Reading a nanobody interface on a RelE/StbE toxin

A phenylalanine on a surface loop lies at the heart of this binding site, with several nanobody side chains gathered around its ring. It belongs to the target, a RelE/StbE family mRNA interferase toxin from a type II toxin-antitoxin system of the Patescibacteria group. Every structure here is predicted, and every judgment about binding is drawn from those predictions without measurement.

Target sequence: MLNIITDTKFKKSFKKKDKFVQNKTIERIRIFRKDPFNILLNNHSLEGEYKGKRSFNITGDYRIIFYYINEDTVCFIDIGTHSELYE

Starting nanobody: EVKLVESGGGLVQPGGSLRLSCAASGRTLSTFNVGWYRQTPGKQRDLVAGIFDEGIKWYGDSVKGRFTISRDNTKNTVYLQMNSLKPEDTAVYYCAAKDSSSYPADPKSYWGQGTQVTVSS

Co-folded model of the target and the binder:
């Protein structure tokens, strides 16, 4: 199972999300830890500002931005909608 | 369109080795996340090993150190080398692929038909 550490920015962004998004995030993190290849996640590499990072989907337009520290450990950098993360 | 065909399954004694192949046609797998899953009767498919489009590999705890996933883009094939096989590795093994090169990504995931692996003395 993947080990997850969180950046201060992720913690701050997550706390600002409403309860529905927070609950969906917890559910998707459980899936991500067991199977980071699960189709629901749409786990993919990013370009531009986030080159070298990946994202996976939560619900609607929400996603987590993350990167691999090593094969067993990831760092969650931020969470938000496309607009919140790129604009 | 991508079609996936698994091969290399069979019957093997405990401690033996098998190499599974997942050959793709239609599109190149070079931009795909590819996973090997296994399923026993009555249970959900479990991810065993995977390789991301950028080459980062993932292994389940029960197979780490025994299984190796690799990709050969010239043959459009992903391999699972299975060493030190145990009876609990007995399952149908499925290859699954999802394109991750374009955002928004194609929502479609492609699956093969599966190949049986049986580890028995």
């Amino acid at each position: 199972m993947l080990n997850i550490i969180t950046d201060t920015k992720f913690k701050k962004s997550f706390k600002k999300k409403d309860k529905f998004v927070q609950n969906k995030t917890i559910e998707r993190i459980r899936i991500f830890r067991k199977d980071p290849f699960n189709i629901l996640l749409n786990n993919h590499s990013l370009e531009g500002e986030y080159k070298g990072k990946r994202s996976f989907n939560i619900t609607g337009d929400y996603r987590i931005i993350f990167y691999y520290i090593n094969e067993d450990t990831v760092c969650f950098i931020d969470i938000g909608t496309h607009s919140e993360l790129y604009e | 369109e991508v079609k996936l065909v698994e091969s290399g399954g069979g019957l093997v004694q405990p401690g033996g080795s098998l190499r599974l192949s997942c050959a793709a046609s239609g599109r190149t797998l070079s931009t795909f996340n590819v996973g090997w899953y296994r399923q026993t009767p009555g249970k959900q498919r479990d991810l065993v090993a995977g390789i991301f489009d950028e080459g980062i590999k993932w292994y389940g705890d029960s197979v780490k150190g025994r299984f190796t996933i690799s990709r050969d883009n010239t043959k459009n094939t992903v391999y699972l080398q299975m060493n030190s096989l145990k009876p609990e590795d007995t399952a149908v093994y499925y290859c699954a692929a999802k394109d991750s090169s374009s955002y928004p990504a194609d929502p479609k995931s492609y699956w093969g038909q599966g190949t049986q692996v049986t580890v028995s003395s």

Residues are numbered sequentially along each chain, with no antibody numbering scheme. The phenylalanine is target Phe37, and the binder surrounds it with Asn33 of CDR1, Leu47 of the framework, and Phe52 and Trp58 of CDR2. Nearby, two acidic CDR2 residues pair with target Arg54, while CDR3 lies along target Ile39, Asn42 and His44. Each step edits the template, meaning the best design so far, and is compared with it.

The first step is E54W, at a binder glutamate that forms a salt bridge with target Arg54. The variant scores far below the template, and the model cannot place it reliably. Losing the charge pair probably hurts, as may the bulk of the indole ring.

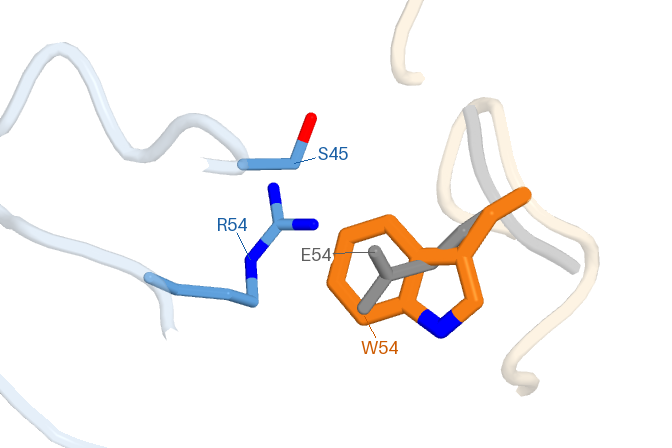
E54W laid onto the template's pose near target Ser45 and Arg54, with the old side chain gray, the new one orange and target residues blue. Here and below, any dashes link polar atoms that lie close in one sampled model; a bond that most other predictions lack is treated as absent in the text.

Next comes I51Y+K57N+S109M. In CDR2, Ile51 grazes target Phe37 and Lys57 grazes target Glu71, while Ser109 of CDR3 rests against target Ile39. This combination is predicted to bind worse and is dropped. No dependable complex emerges, so contacts cannot show which edit is responsible.

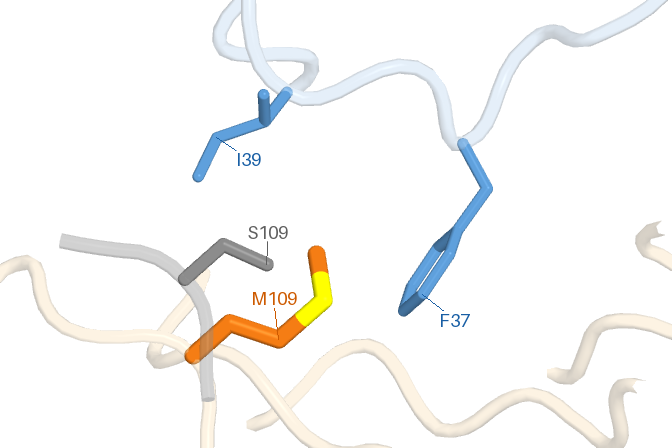
S109M beside target Phe37 and Ile39.

E54D+K57T+W58Q changes three CDR2 residues: the glutamate paired with target Arg54, the lysine near target Glu71, and a tryptophan lying against target Leu2, Pro36 and Phe37. It comes out ahead in the prediction and becomes the template. The shorter Asp54 keeps the salt bridge, and Thr57 remains peripheral. Gln58 contacts target Pro36, Phe37 and Tyr68 and hydrogen bonds to the backbone of Glu71. A flexible amide may suit this partly polar edge better than an indole, though the edits are not tested separately here.

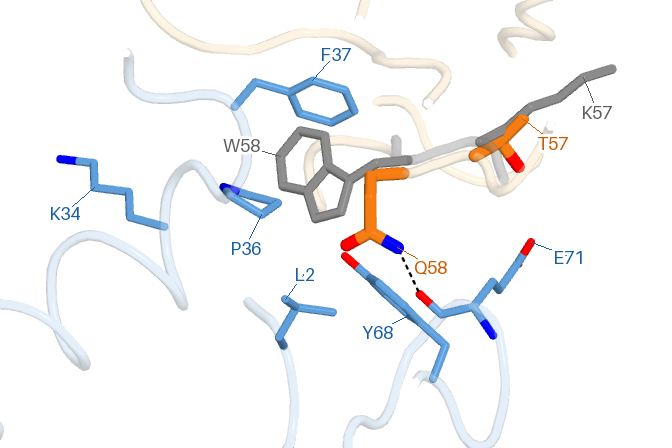
W58Q and K57T among target Leu2, Pro36, Phe37, Tyr68 and Glu71.

In G50E+S101D+P104N, all three original residues make only glancing contact: binder Gly50 with target Phe37, Ser101 with target Asn42 and His44, and Pro104 with target Asn42. By the model, the variant is much less likely to bind, and its position is uncertain. One possibility is that glycine leaves room for the Phe37 ring, which a glutamate would crowd. The CDR3 edits could also contribute.

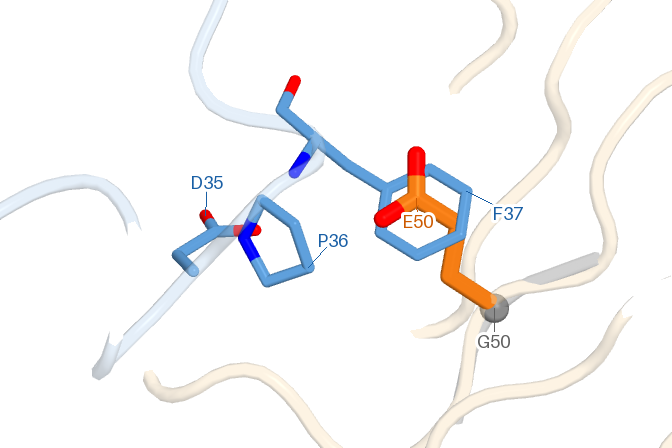
G50E laid onto the template's pose near target Asp35, Pro36 and Phe37.

G50K+F52L+S100H alters the same glycine together with binder Phe52, which nestles among target Pro36, Phe37, Asn43, Arg54 and Tyr68, and binder Ser100, which skims target residues 43 to 45. Predicted binding is far weaker, so the template stands. With no reliable complex to inspect, crowding at position 50 and loss of the ring at 52 are both plausible causes.

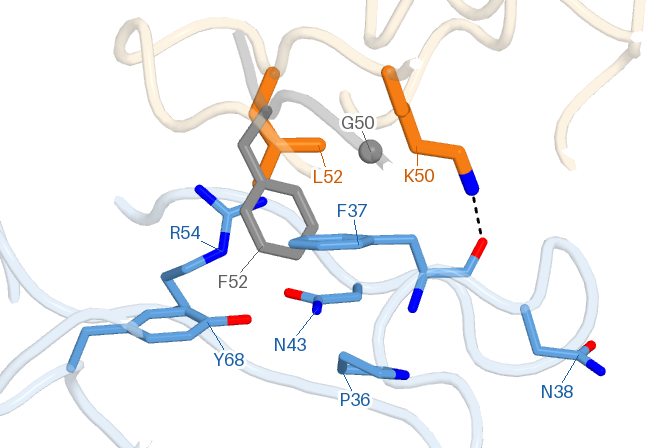
F52L and G50K with target Pro36, Phe37, Asn43, Arg54 and Tyr68.

The single edit K98Q replaces a CDR3 lysine that leans on target Ile39 and hydrogen bonds to target Asn42. It scores above the template and is carried forward. Gln98 keeps the Ile39 contact but makes its hydrogen bond to the backbone of target Phe37. A neutral amide is probably cheaper to bury beside a hydrophobic residue than a charged amine, and the new bond may help anchor CDR3 to the central loop.

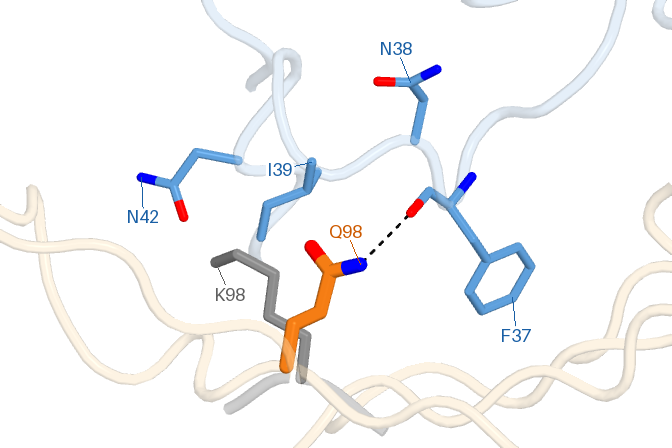
K98Q beside target Phe37, Asn38, Ile39 and Asn42.

G50F+D53W+D99V involves the glycine beside target Phe37 and two binder aspartates. Asp53 hydrogen bonds to target Ser45 and pairs with target Arg54, whereas Asp99 has no consistent partner. The variant falls far behind in the prediction and finds no convincing placement. Two large rings may be hard to fit, and one of them removes a salt bridge.

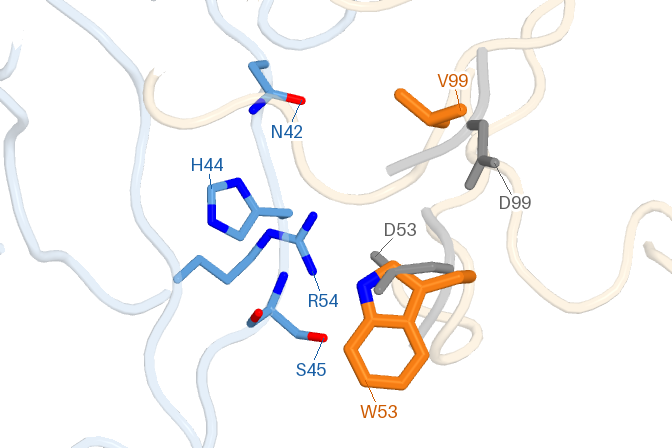
D53W and D99V laid onto the template's pose near target Asn42, His44, Ser45 and Arg54.

F52Y+D54E+T57K adds a hydroxyl to the binder ring seated among target Pro36, Phe37, Asn43, Arg54 and Tyr68. It also restores the starting residues at 54, paired with target Arg54, and 57, near target Glu71. The result is predicted to bind more tightly and becomes the template. Tyr52 still lies against Phe37, Arg54 and Tyr68, and now hydrogen bonds to target Asn43 and Tyr68. Binder Ser100 gains a backbone-to-backbone bond with target Ser45, while Gln58 loses its packing against Pro36 and Phe37. Since contacts at 54 and 57 are unchanged, the hydroxyl is a plausible explanation, although it is not isolated.

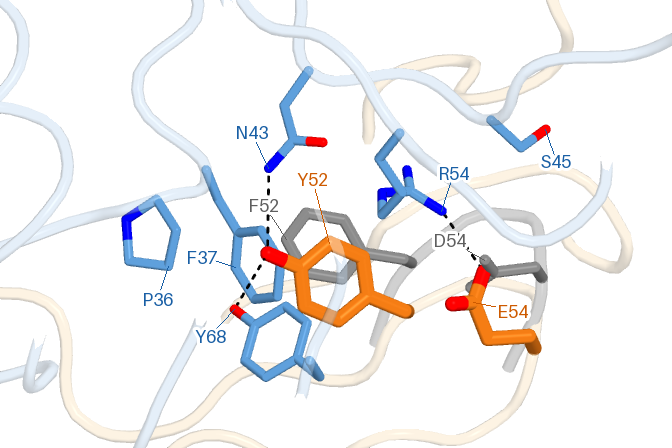
F52Y and D54E with target Phe37, Asn43, Ser45, Arg54 and Tyr68.

The next step is G50I+S101D+P104T. Binder Gly50 lightly touches target Phe37, Ser101 brushes target His44, and Pro104 brushes target Asn42 and His44. It scores far below the template, with no trustworthy complex. Acidic, basic, aromatic and aliphatic replacements of Gly50 have now all accompanied large predicted losses. That suggests a lack of space, with the caution that each came alongside other edits.

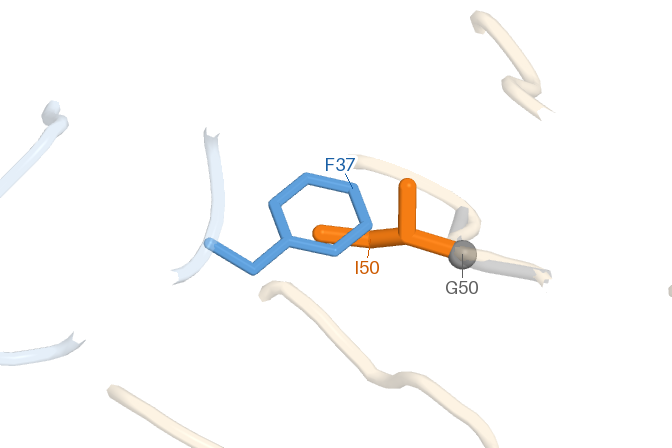
G50I laid onto the template's pose beside target Phe37.

Y52S+Y103F+P107D replaces the tyrosine bonded to target Asn43 and Tyr68, a CDR3 tyrosine that just reaches target His44, and a CDR3 proline resting on target Asn42. The model makes this variant much less likely to bind and gives it no settled position. Serine probably cannot fill the space left by the ring, and removing the proline may loosen CDR3.

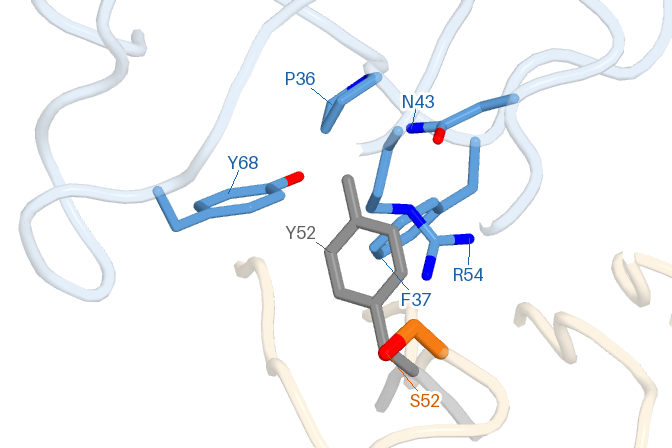
Y52S among target Pro36, Phe37, Asn43, Arg54 and Tyr68.

Y52D changes only binder Tyr52, with its two hydrogen bonds and its packing against target Phe37, Arg54 and Tyr68. It is predicted to bind more weakly and is not kept. Asp52 still touches Phe37 and forms a salt bridge with Arg54. Binder Asp53 gains a bond to target Ser45, and Gln58 shifts from target Tyr68 to Pro36 and Phe37. Apparently an extra charge pair does not repay the loss of the ring and the links to Tyr68.

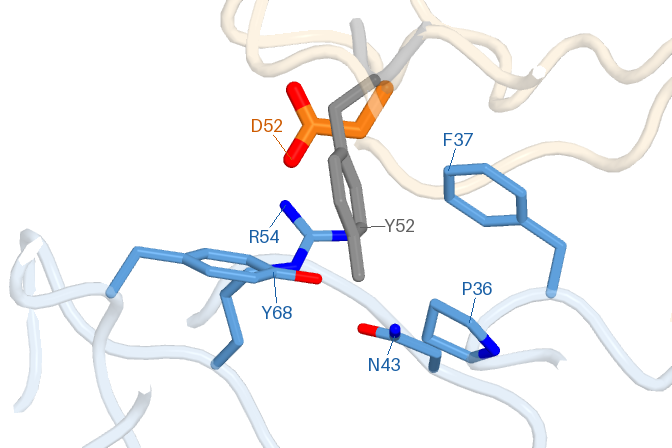
Y52D among target Pro36, Phe37, Asn43, Arg54 and Tyr68.

S100Y+S102I+K108Y lies wholly in CDR3. Ser100 bonds through its backbone to target Ser45, Ser102 skims target residues 44 to 47, and Lys108 grazes target Ile39. The variant comes out far behind in the prediction. Tyr100 lies against target Asn42, Asn43 and His44 without the Ser45 bonds, Ile102 has no lasting contact, and Tyr108 stays marginal, while binder Gln58 regains target Phe37. This polar stretch may prefer small hydrogen bonding partners to added bulk, but no single edit can be blamed.

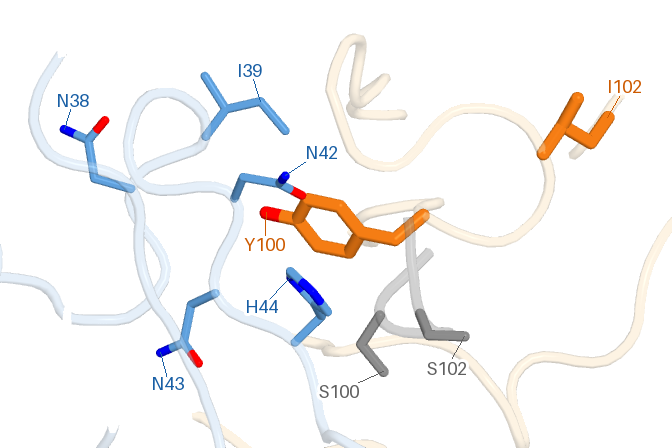
S100Y and S102I, with the old binder laid onto the new pose, near target Ile39, Asn42, Asn43 and His44.

D99R reverses the charge of a CDR3 aspartate that makes no steady contact with the target. The variant is predicted to bind better and takes over as the template. Arg99 itself only brushes target Asn42. Elsewhere, binder Asp53 gains a hydrogen bond to target Ser45, and Ser100 loses its backbone-to-backbone bond there. Gln58 picks up target Leu2 and Pro36 while giving up its packing on Tyr68 and its bond to Glu71. These contacts do not clearly explain the gain, which may reflect loop shape or longer-range electrostatics.

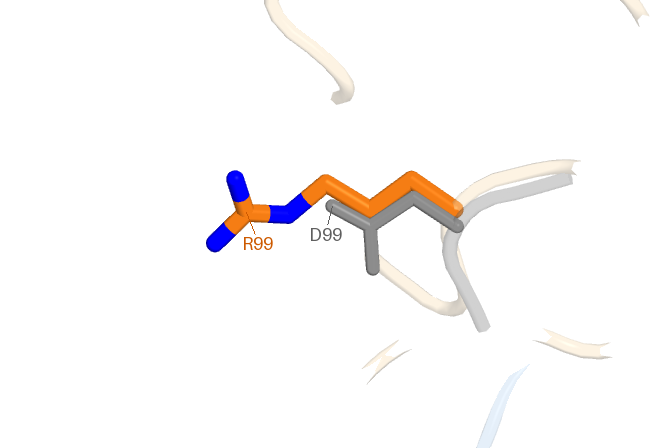
D99R, with no target residue close enough to be drawn.

Y52L puts an aliphatic side chain in place of the binder tyrosine, which now contacts target Phe37, Asn43, Arg54 and Tyr68. It scores far below the template. Leu52 still reaches Phe37, Arg54 and Tyr68 but makes neither of the tyrosine's hydrogen bonds. Binder Gln58 also loses target Leu2, and Ser100 loses a bond to target Ser45. Hydrophobic contact alone seems insufficient where a flat ring with a polar tip can fit.

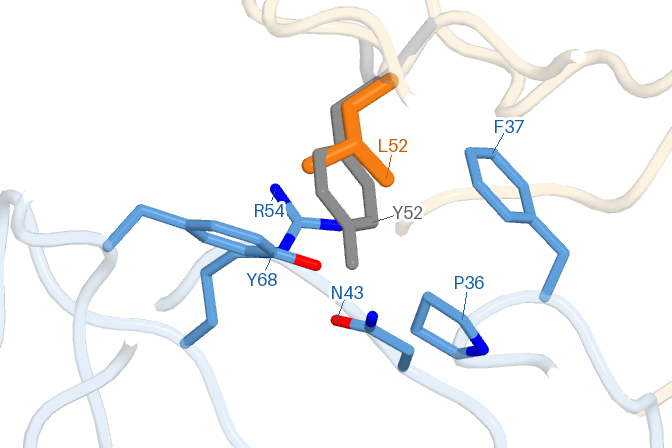
Y52L among target Pro36, Phe37, Asn43, Arg54 and Tyr68.

I51L swaps one isomer for another at a CDR2 position that scarcely meets target Phe37. Binding is predicted to be far worse, and the model offers no reliable complex. So faint a contact does not explain the result. The branching of isoleucine may help hold the neighboring Gly50 and Tyr52 in place.

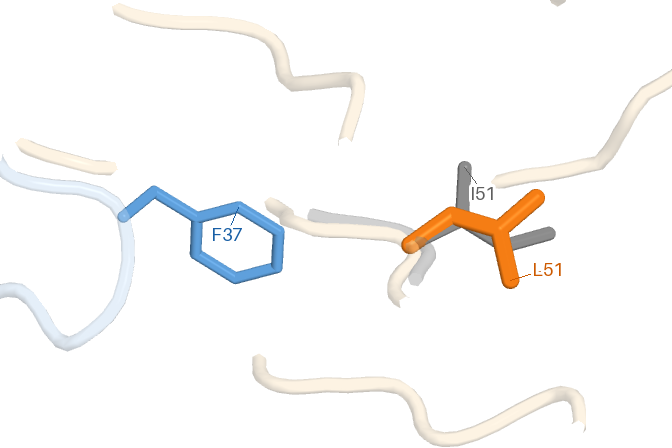
I51L laid onto the template's pose beside target Phe37.

S101T adds a methyl group to a CDR3 serine in light contact with target Asn42 and His44. It scores about level with the template, which is retained. The backbones of binder Thr101 and Ser102 now hydrogen bond to target Asn42, and Pro104 settles against it. More contacts evidently need not mean stronger predicted binding.

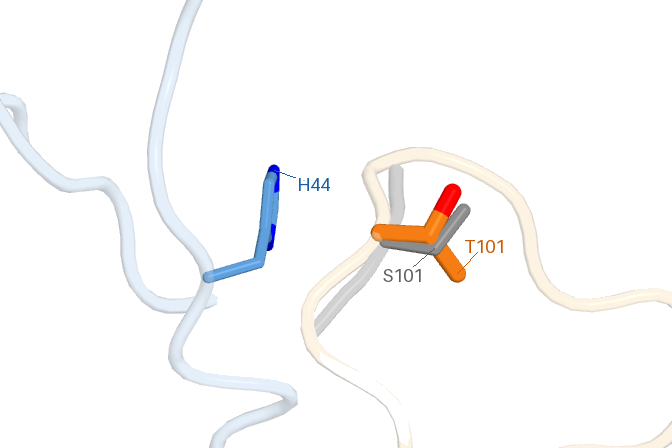
S101T beside target His44.

K57T revisits, on its own, the CDR2 lysine at the fringe of target Glu71. The prediction is essentially unchanged, and lysine stays. Thr57 forms a hydrogen bond to Glu71, but at the rim of an interface such a bond may merely replace one with water.

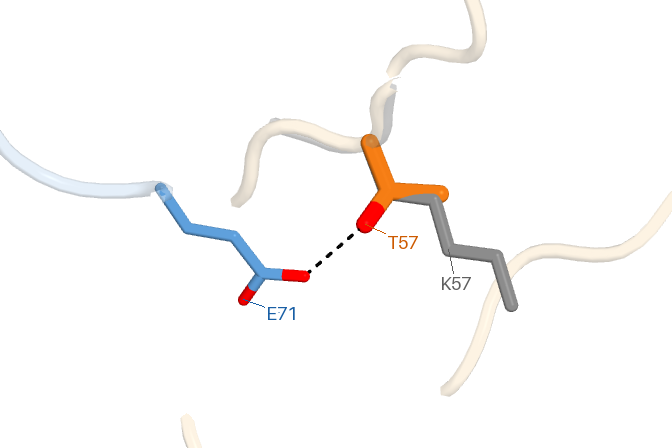
K57T beside target Glu71.

R99N places a short, neutral amide where the CDR3 arginine brushes target Asn42. It comes out behind in the prediction, so arginine remains. Asn99 has no consistent target contact. Binder Asp53 and Ser100 lose their hydrogen bonds to target Ser45, although Ser109 gains contact with target Ile39. Position 99 may therefore act indirectly, through its charge or the positioning of nearby residues.

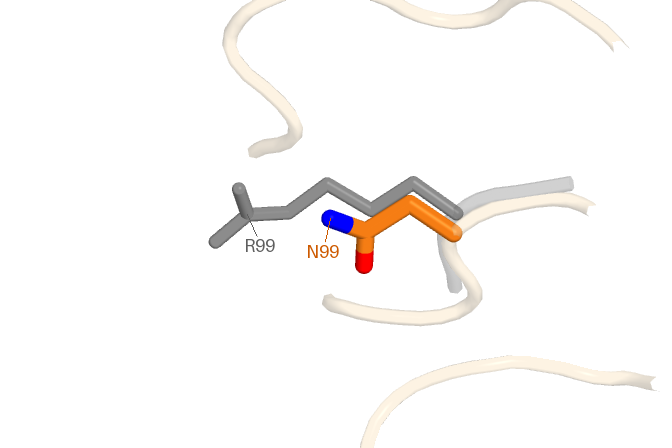
R99N, with no target residue close enough to be drawn.

The best design overall is the template established by D99R. It differs from the start by F52Y+W58Q+K98Q+D99R, scores far above it, and has a confidently predicted interface.

Final nanobody: EVKLVESGGGLVQPGGSLRLSCAASGRTLSTFNVGWYRQTPGKQRDLVAGIYDEGIKQYGDSVKGRFTISRDNTKNTVYLQMNSLKPEDTAVYYCAAQRSSSYPADPKSYWGQGTQVTVSS

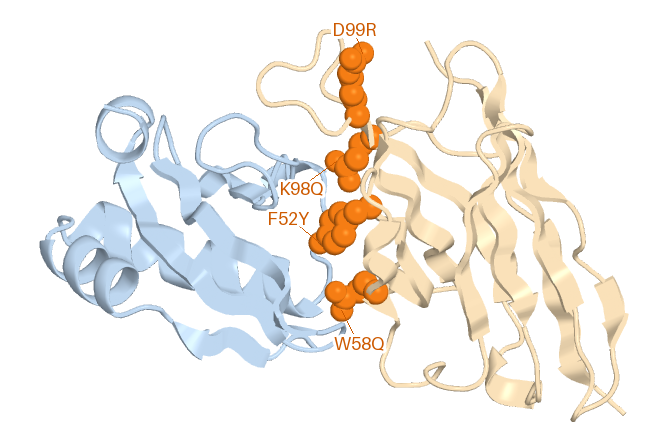
The whole final complex, with the target pale blue, the binder pale orange and side chains that differ from the start as orange spheres.

The predictions favor a binder that encloses target Phe37 while satisfying the polar groups around it. Binder position 52 is best served by tyrosine, whose ring packs between target Phe37, Arg54 and Tyr68 and which hydrogen bonds to Asn43 and Tyr68. Acidic residues at binder 53 and 54 complement target Arg54, with either aspartate or glutamate making the bridge from 54. Glutamine is favored over lysine at 98 and appears to suit 58, while arginine is preferred to aspartate or asparagine at 99 despite little direct contact. Small polar residues at 100 and 102 appear to fit target His44 and Ser45. Binder Asn33, Tyr37, Leu47, Ile56, Asp61 and Lys64 complete the modelled interface but are never varied.

The predictions argue against leucine or aspartate at 52, tryptophan at 54, and even a conservative replacement of Ile51. Less directly, since the evidence comes from combined edits, they also disfavor a side chain at 50 and added bulk at 53, 100 and 102. Threonine at 57 or 101 is tolerated but brings no predicted gain.